# Redesigning a Minibinder Against a Viral Helix-Turn-Helix Protein

The target is a DNA binding HTH domain-containing protein from unclassified Dolichocephalovirinae.

Target sequence: MGRPATVDPMDVVAFVRAGNLAAEAARQFNISRVRVRQILLDKAPDLIPNKPRNVPRDEARAMKRRQKNLMKETLDALTSTQTKVEAAAKLDLTVSGLNSRIARLGIEHKVALEDRTADLKERTRKALKAAPSKAQAARDLGISPSGLNSRIERFGLVDPFNPLLAANG

Starting minibinder sequence: SSREKIELLDFAFFYSPEDQEALLEQLEEAGEEELAEMLRRVIEAIARIIAEGKAAGLSDEEIDDRIADFLFELVQEVRAS

Co-folded model of the target and the binder:
């Protein structure tokens, strides 16, 4: 008449006290993770790692979450608009305030300013090509006609609506 | 260090995903980026084991055994490195 072999809890304790890990004990004694934790809690709680304390960690956790939210909000504004002035306005900040936030978040190198510039140039070029008038191109881009003229100069684009060029052309 | 990584894996064995997330935030606050990255990957792997086990109809005990096996194997990799 035989009983199933059972694990002596003190053998598990001795194994872990010898420098083995609880995960290794679960394998060695072929017992569940829950059972290893129960044995150590009951017989050798000194072998269980301490939990992190919450009080200063709660404040740090809140600050980390706030910083992640600010980073996402700031990057979304920068990628969804065409200039820092527009991004700052969307965030209800001055341009100086936006620059300060970018610096505090450490995201100067994560803002793909060259990629945004190339993207802005290409979108402006396409709008000028597709629209029947400069006013419509500006509306399609979501900017003023003055803003469109500034982009044409800034990017060196051909202005297909320039009457002097069209007359010569 | 390897010793610090082993301690993280031991912590993950004893404590819930919620407690593991709390430790992760503490590591990030302390600037322990290598340890934080390791713990983040451990937390994600455990979540995947749980989700896959539930989808496969495994009991909580069977899922827990898979988590223990994962942690054991990772301990062996850290010890061997």
């Amino acid at each position: 008449m035989g009983r199933p072999a059972t694990v002596d809890p003190m053998d598990v304790v001795a194994f872990v006290r010898a420098g083995n890990l609880a995960a290794e004990a679960a394998r060695q004694f072929n017992i569940s993770r829950v059972r290893v934790r129960q044995i150590l809690l009951d017989k050798a709680p000194d072998l269980i790692p301490n939990k992190p304390r919450n009080v200063p960690r709660d404040e740090a956790r809140a600050m980390k979450r706030r910083q992640k939210n600010l980073m996402k909000e700031t990057l979304d504004a920068l990628t969804s608009t065409q200039t820092k002035v527009e991004a700052a306005a969307k965030l209800d900040l001055t341009v100086s305030g936006l620059n300060s936030r970018i610096a505090r978040l450490g995201i100067e190198h994560k803002v793909a300013l060259e990629d945004r510039t190339a993207d802005l140039k290409e979108r402006t070029r396409k709008a000028l090509k597709a629209a029947p008038s400069k006013a419509q191109a500006a509306r399609d881009l979501g900017i003023s006609p003055s803003g469109l003229n500034s982009r044409i100069e800034r990017f060196g684009l051909v202005d297909p609506f320039n009457p002097l060029l069209a007359a010569n052309g | 260090s390897s010793r610090e990584k082993i301690e993280l894996l031991d912590f993950a064995f004893f404590y819930s995903p919620e407690d593991q997330e709390a430790l992760l935030e503490q590591l990030e606050e302390a600037g322990e980026e290598e340890l934080a990255e390791m713990l983040r990957r451990v937390i994600e792997a455990i979540a995947r084991i749980i989700a896959e086990g539930k989808a496969a109809g495994l009991s909580d005990e069977e899922i827990d055994d898979r988590i223990a096996d994962f942690l054991f194997e990772l301990v062996q990799e850290v010890r061997a490195s």

Every structure and every outcome below is computed, not measured: a change counts as better or worse only by how a structure prediction model judges that variant's interface, and whether any design really binds is unknown.

## 1. Phe14 and Gln26

The first step makes two changes to the binder, F14L and Q26N. Phe14, in helix 1, sits among target Ala22, Arg37, Leu40, Ile48 and Pro49. Gln26, in helix 2, rests against target Arg57. Together the changes are expected to hurt badly, so the starting design remains the current lead. The model no longer settles on a reliable docking, so there are no new contacts to read. Leucine is nonpolar like phenylalanine, so polarity at position 14 does not explain the loss.

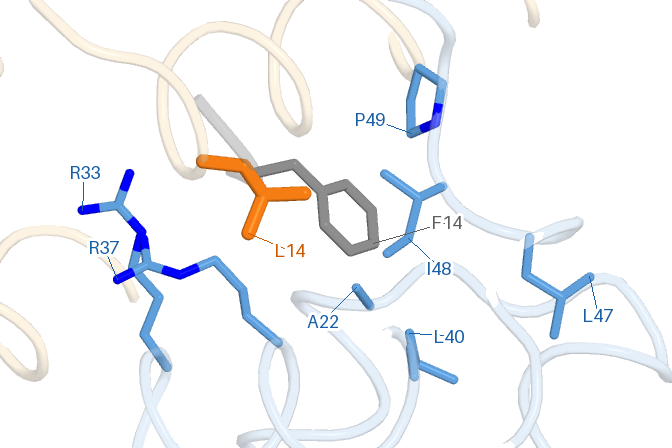
F14L beside target Ala22, Arg37, Leu40, Ile48 and Pro49, with the old side chain in gray, the new one in orange, target residues in blue, and the variant laid onto the earlier pose. Only one of the repeated predictions is pictured each time, with dashes for its possible hydrogen bonds; the text counts only contacts that most of the models share.

## 2. Asp10 and Glu25

This step tries D10Q and E25R. Binder Asp10, in helix 1, touches target Leu21; Glu25, in helix 2, lies along target Arg61 and forms a salt bridge with it. Computed binding stays about level, and the lead is unchanged. The Gln10 side chain keeps Leu21, adds target Pro49 and hydrogen-bonds to the backbone of target Ala22. Arg25 holds no lasting contact, probably because its positive charge is repelled by Arg61.

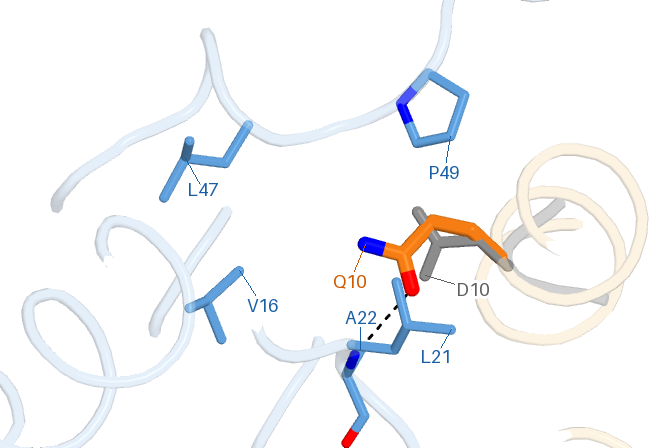
D10Q near target Val16, Leu21, Ala22, Leu47 and Pro49.

## 3. Asp10 and Gln26

D10Q returns, now with Q26N. In the lead, Asp10 touches target Leu21 and Gln26 rests against target Arg57. Predicted affinity hardly moves, and the lead stays. Gln10 again reaches Leu21, Pro49 and the backbone of Ala22, but Asn26 only grazes target Pro52. The binder also shifts, and its Glu25 no longer lies along Arg61. The gain at position 10 may be offset by that loss.

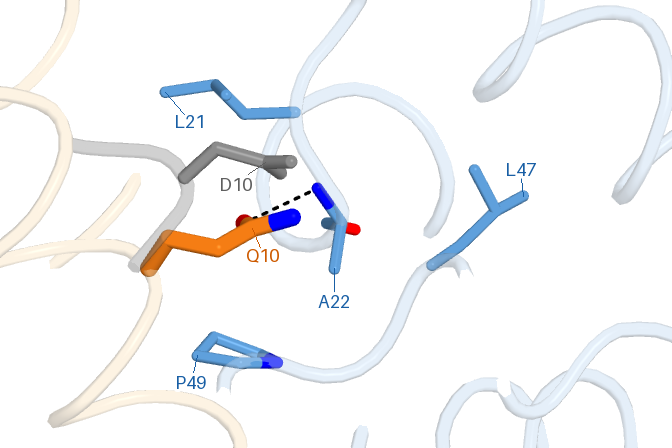
D10Q near target Leu21, Ala22, Leu47 and Pro49.

## 4. Phe14, Glu21 and Glu28

Three changes come together: F14N, E21M and E28S. Phe14 fills the site formed by target Ala22, Arg37, Leu40, Ile48 and Pro49, while Glu21 and Glu28, both in helix 2, have no lasting target contact. The variant is expected to be a far weaker binder and is dropped. No dependable docking emerges. A likely contributor is Asn14, a small polar side chain at a largely nonpolar site.

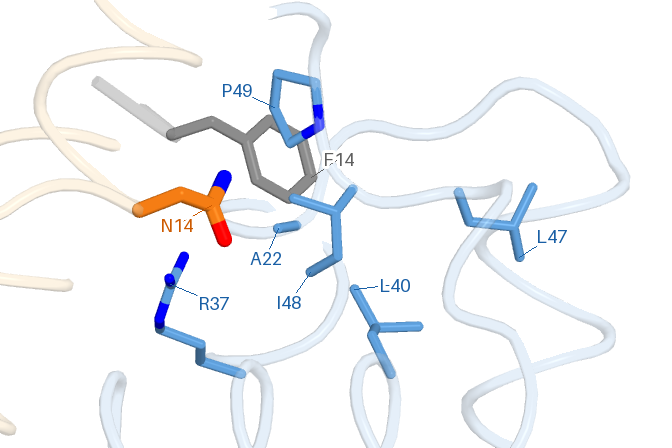
F14N near target Ala22, Arg37, Leu40, Leu47, Ile48 and Pro49.

## 5. Tyr15 and Phe72

The changes are Y15W and F72A. Tyr15, in the loop after helix 1, leans on target Pro49 and Lys51, and its side chain hydrogen-bonds to the backbone of Pro49. Phe72, in helix 4, covers target Ala23, Glu24 and Arg27. Predicted binding is weaker, so the lead holds. Trp15 keeps the hydrogen bond and touches Ile48 and Lys51. Ala72 still meets Ala23 and Arg27 but loses Glu24, although binder Arg79 gains a hydrogen bond to the backbone of target Gly19. Alanine's small size probably leaves helix 4 with less contact.

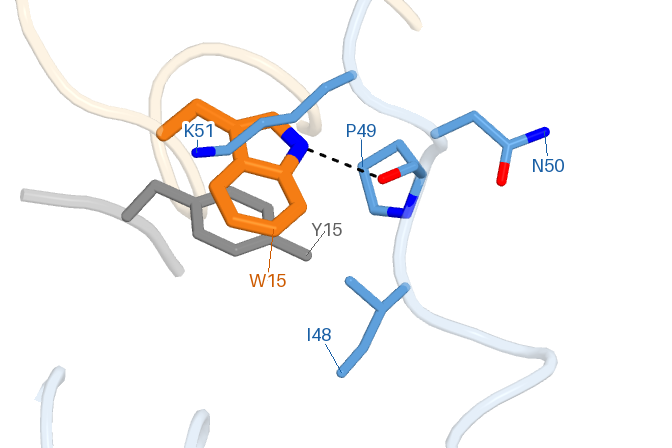
Y15W near target Ile48, Pro49, Asn50 and Lys51.

## 6. Gln20, Leu23 and Leu71

Here the changes are Q20L, L23F and L71R. In helix 2, Gln20 touches nothing steadily and Leu23 sits against target Pro52. In helix 4, Leu71 just brushes target Ala23. Computed binding goes down sharply, and the lead stays put. The docking is no longer reliable. One plausible cause is Arg71, which brings a charge toward a small nonpolar residue.

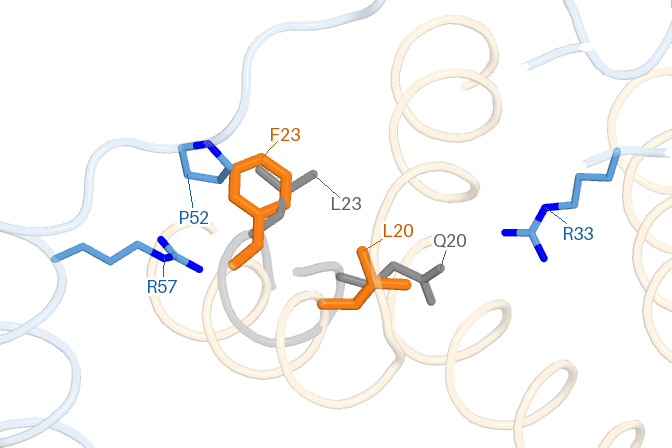
L23F and Q20L near target Arg33, Pro52 and Arg57, with the variant laid onto the earlier pose.

## 7. Tyr15 and Glu29

This step pairs Y15K with E29D. Tyr15 rests on target Pro49 and Lys51 and hydrogen-bonds to the backbone of Pro49; Glu29, in helix 2, has only a faint contact with target Lys64. The pair is expected to hurt severely, and it is not kept. The model finds no trustworthy placement. Lys15 would put one positive charge near another, that of Lys51, which is probably unfavorable.

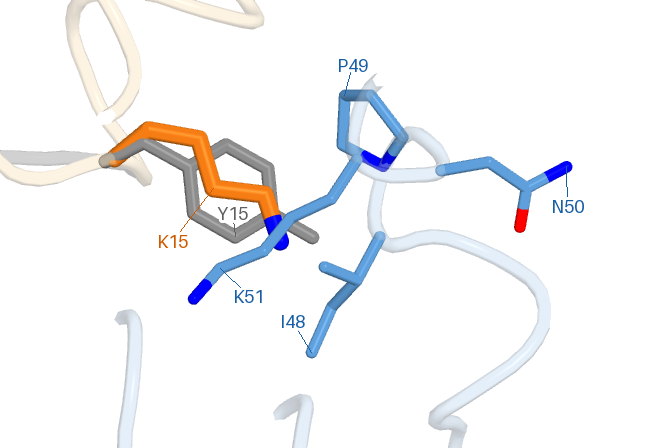
Y15K near target Ile48, Pro49, Asn50 and Lys51, with the variant laid onto the earlier pose.

## 8. Phe11 and Arg79

The changes are F11Y and R79S. Phe11, in helix 1, lies against target Pro52, and Arg79, in helix 4, forms a salt bridge with target Glu24. Predicted affinity decreases greatly, so the lead is retained. Tyr11 now meets Lys51 instead of Pro52, and Ser79 touches nothing steadily. The binder shifts, costing Asp19 its packing on Lys51 and Glu25 its packing on Arg61. Uncharged serine cannot replace the salt bridge to Glu24, which may be part of the loss.

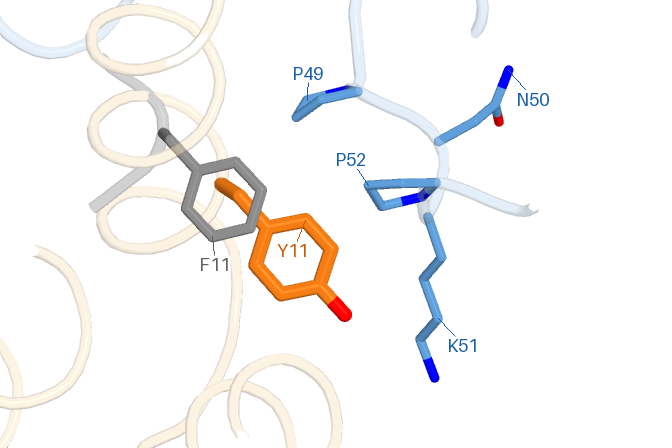
F11Y near target Pro49, Asn50, Lys51 and Pro52.

## 9. Glu25 and Phe72

E25K and F72N are made together. Glu25 pairs with target Arg61, and Phe72 covers target Ala23, Glu24 and Arg27. The variant is expected to be a weaker binder, and the lead does not change. Lys25 finds no stable partner, while Asn72 keeps Ala23 and Arg27 but not Glu24. Swapping a negative charge for a positive one opposite Arg61 likely turns attraction into repulsion.

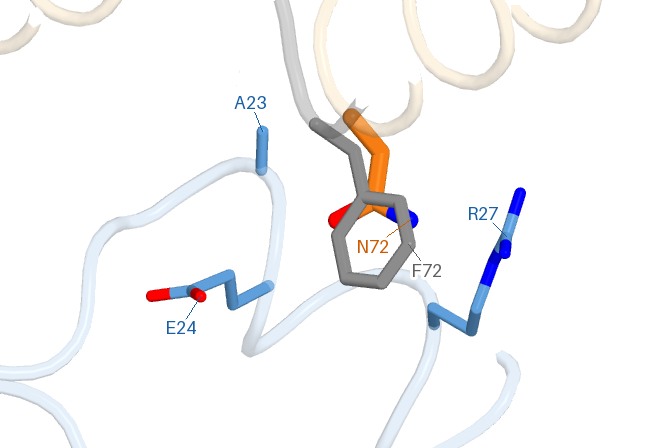
F72N near target Ala23, Glu24 and Arg27.

## 10. Glu21, Glu25 and Glu28

Three helix 2 residues change: E21D, E25R and E28R. Only Glu25 has a lasting contact, its salt bridge and packing with target Arg61. Computed binding goes down, and the lead survives. None of the new side chains holds a target contact. The binder shifts, and Tyr15 gains target Asn50. Losing the negative charge facing Arg61 may contribute, although E25R accompanied no clear loss in step 2.

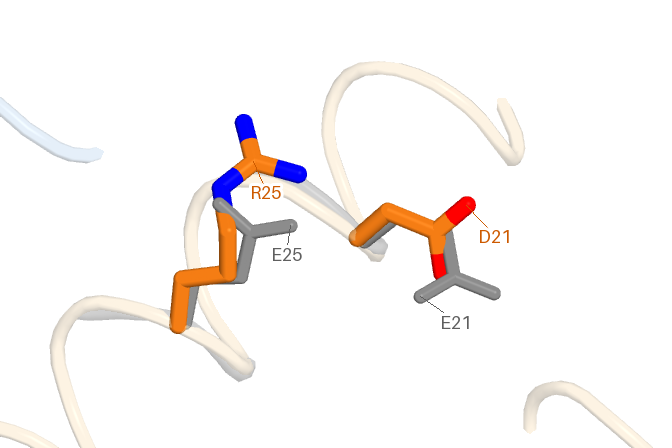
E25R and E21D, with the old binder laid onto the new pose and no target residue close enough to be drawn.

## 11. Leu23 and Glu25

The changes are L23I and E25Q. Leu23 sits against target Pro52; Glu25 pairs with target Arg61. Predicted binding is far weaker, and the lead remains. No reliable docking is found. Gln25 is close in size to glutamate but uncharged, so it cannot form the salt bridge, a probable part of the cost.

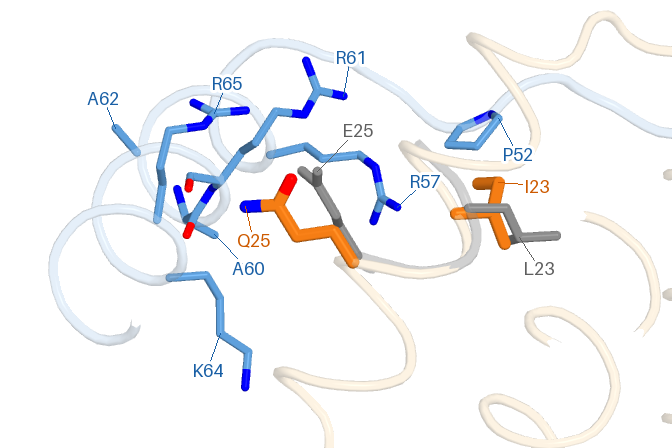
L23I and E25Q near target Pro52, Arg57, Arg61, Lys64 and Arg65, with the variant laid onto the earlier pose.

## 12. Ile6 and Gln26

This step combines I6L with Q26N. Ile6, in helix 1, touches target Leu21, and Gln26 rests against target Arg57. The pair is expected to help greatly, and it becomes the current lead. Leu6 keeps the Leu21 contact, Asn26 hydrogen-bonds to target Arg61, and the unchanged Asp10 gains a hydrogen bond to the backbone of target Ala22. The added polar contacts may help, but they do not fully explain so large a rise or separate the two changes.

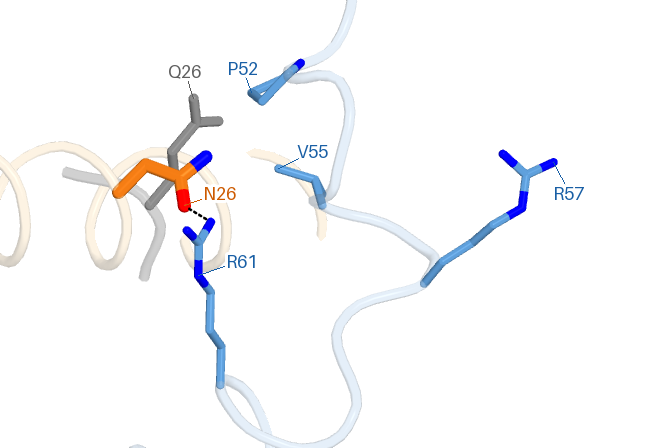
Q26N near target Pro52, Val55, Arg57 and Arg61.

## 13. Phe11 and Asp65

Working from the new lead, this step makes F11L and D65G. Phe11 lies against target Pro52, and Asp65, in helix 4, lightly touches target Ser32 and Arg33. Predicted affinity decreases greatly, so the lead from step 12 stays. The docking becomes unreliable. Leu11 is nonpolar but has no aromatic ring, so it may cover Pro52 less well.

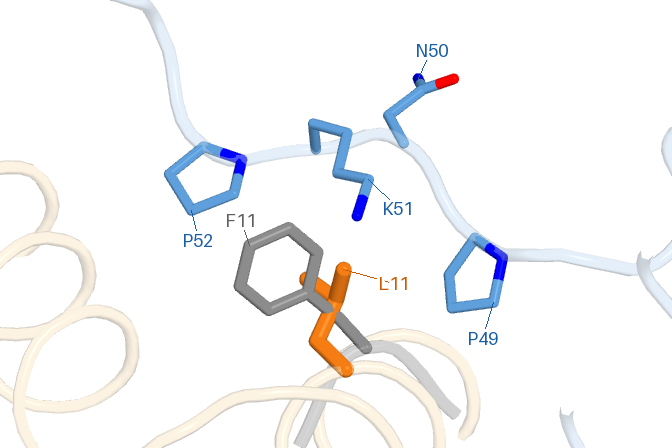
F11L near target Pro49, Asn50, Lys51 and Pro52.

## 14. Phe13, Asp19 and Asp69

The changes are F13M, D19N and D69E. Phe13, in helix 1, sits among target Ala22, Ala23, Ala26, Arg33, Val36 and Arg37, and its backbone hydrogen-bonds to both arginines. In helix 2, Asp19 forms a salt bridge with target Lys51; in helix 4, Asp69 forms one with target Arg27. The trio is expected to be a much weaker binder and is set aside. No dependable pose results. Uncharged Asn19 cannot keep the salt bridge, which is one likely cost among three changes.

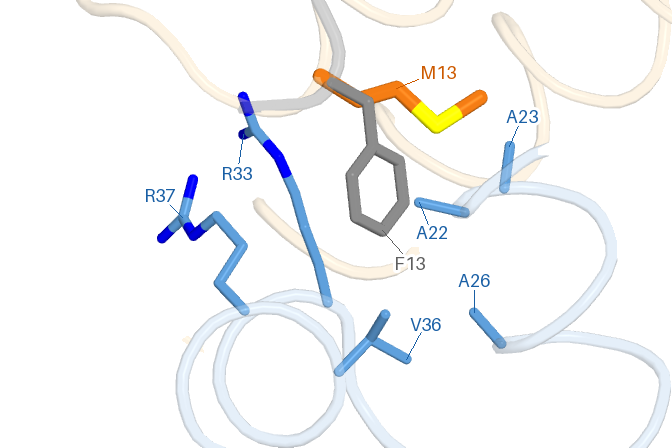
F13M near target Ala22, Ala23, Ala26, Arg33, Val36 and Arg37, with the variant laid onto the earlier pose.

## 15. Tyr15, Glu21 and Leu23

Y15D, E21L and L23Y are made together. Tyr15 leans on target Pro49 and Lys51 and hydrogen-bonds to the backbone of Pro49. Glu21 and Leu23 only skim target Arg65 and Pro52. Computed binding falls steeply, and the lead is kept. Tyr23 settles on Pro52, but Asp15 merely grazes Arg37 and Leu21 has no lasting contact. The Phe14 backbone gains a hydrogen bond to Arg37, while Ala12 loses its own to Arg33, and Phe13 and Asp19 lose packing on Arg37 and Lys51. Asp15 lacks the aromatic ring that covered the target loop, a probable reason.

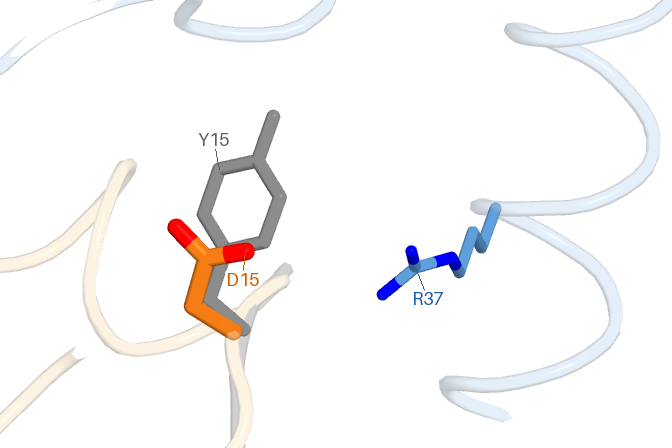
Y15D near target Arg37, with the old binder laid onto the new pose.

## 16. Phe13 and Ala22

The changes are F13E and A22Y, both in the binder. Phe13 occupies the site lined by target Ala22, Ala23, Ala26, Arg33, Val36 and Arg37; the binder's own Ala22, in helix 2, just reaches target Arg65. The pair is expected to hurt badly, and the lead stands. The model gives no reliable docking. Glu13 probably suits the nonpolar alanines and valine poorly.

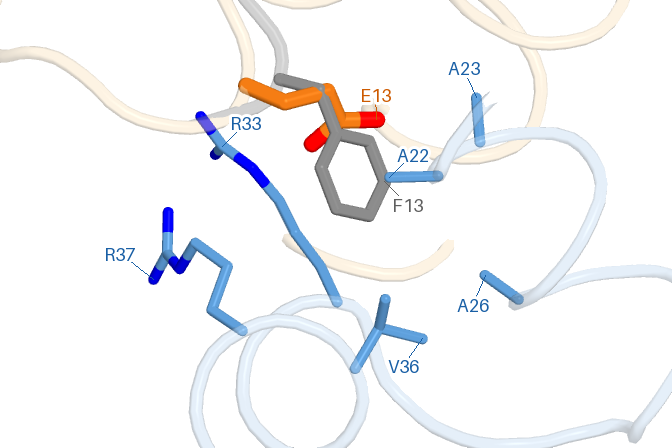
F13E near target Ala22, Ala23, Ala26, Arg33, Val36 and Arg37, with the variant laid onto the earlier pose.

## 17. Asp10, Phe14 and Ala22

This step makes D10Q, F14L and A22Q in the binder. Asp10 touches target Leu21 and Pro49 and hydrogen-bonds to the backbone of target Ala22. Phe14 meets target Ala22, Arg37, Leu40, Ile48 and Pro49, and binder Ala22 skims Arg65. Predicted binding is stronger, and this variant becomes the current lead. Gln10 keeps all of Asp10's contacts. Leu14 holds Ala22, Arg37 and Ile48, and its backbone hydrogen-bonds to Arg37, while Phe13 gives up its contacts with Arg37. Tyr15 gains Ile48. Gln22, longer than alanine, now reaches Pro52, which may help.

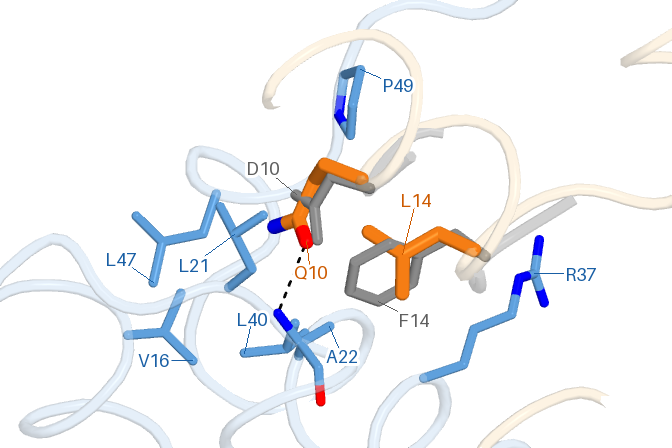
F14L and D10Q near target Val16, Leu21, Ala22, Arg37, Leu40, Leu47 and Pro49, with the old binder laid onto the new pose.

The variant from step 17 is the best overall, with far stronger predicted binding than the starting design. It carries I6L, D10Q, F14L, A22Q and Q26N.

Final minibinder sequence: SSREKLELLQFAFLYSPEDQEQLLENLEEAGEEELAEMLRRVIEAIARIIAEGKAAGLSDEEIDDRIADFLFELVQEVRAS

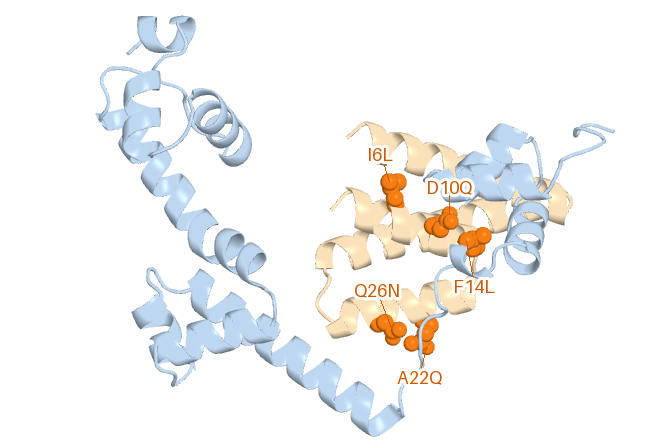
The whole final complex, with the target in pale blue, the binder in pale orange, and side chains that differ from the start as orange spheres.

## What this target wants from a binder

The predictions favor a nonpolar helix 1 face. Phe13 sits among target Ala22, Ala23, Ala26 and Val36, and both replacements, methionine and glutamate, came with large losses, though never alone. Position 14 also favors a nonpolar side chain, but context matters: leucine accompanied a large loss in step 1 and a gain in step 17. Leucine at position 6 and glutamine at position 10 are both compatible with the best design.

Around target Pro49 to Pro52, the predictions favor keeping Tyr15, Phe11 and Leu23. Every replacement tried there came with weaker predicted binding, always alongside other changes. In helix 4, Phe72 looks preferable to alanine or asparagine, with the same caution.

The target's arginines and lysines favor acidic partners: in the final model, Asp19 pairs with Lys51, Glu29 with Arg61, Asp64 with Arg33, and Asp69 with Arg27. Arg79 answers the acidic Glu24. Positive charge at position 25, facing Arg61, never brought a gain and is best avoided, as are polar or charged side chains at the nonpolar helix 1 sites.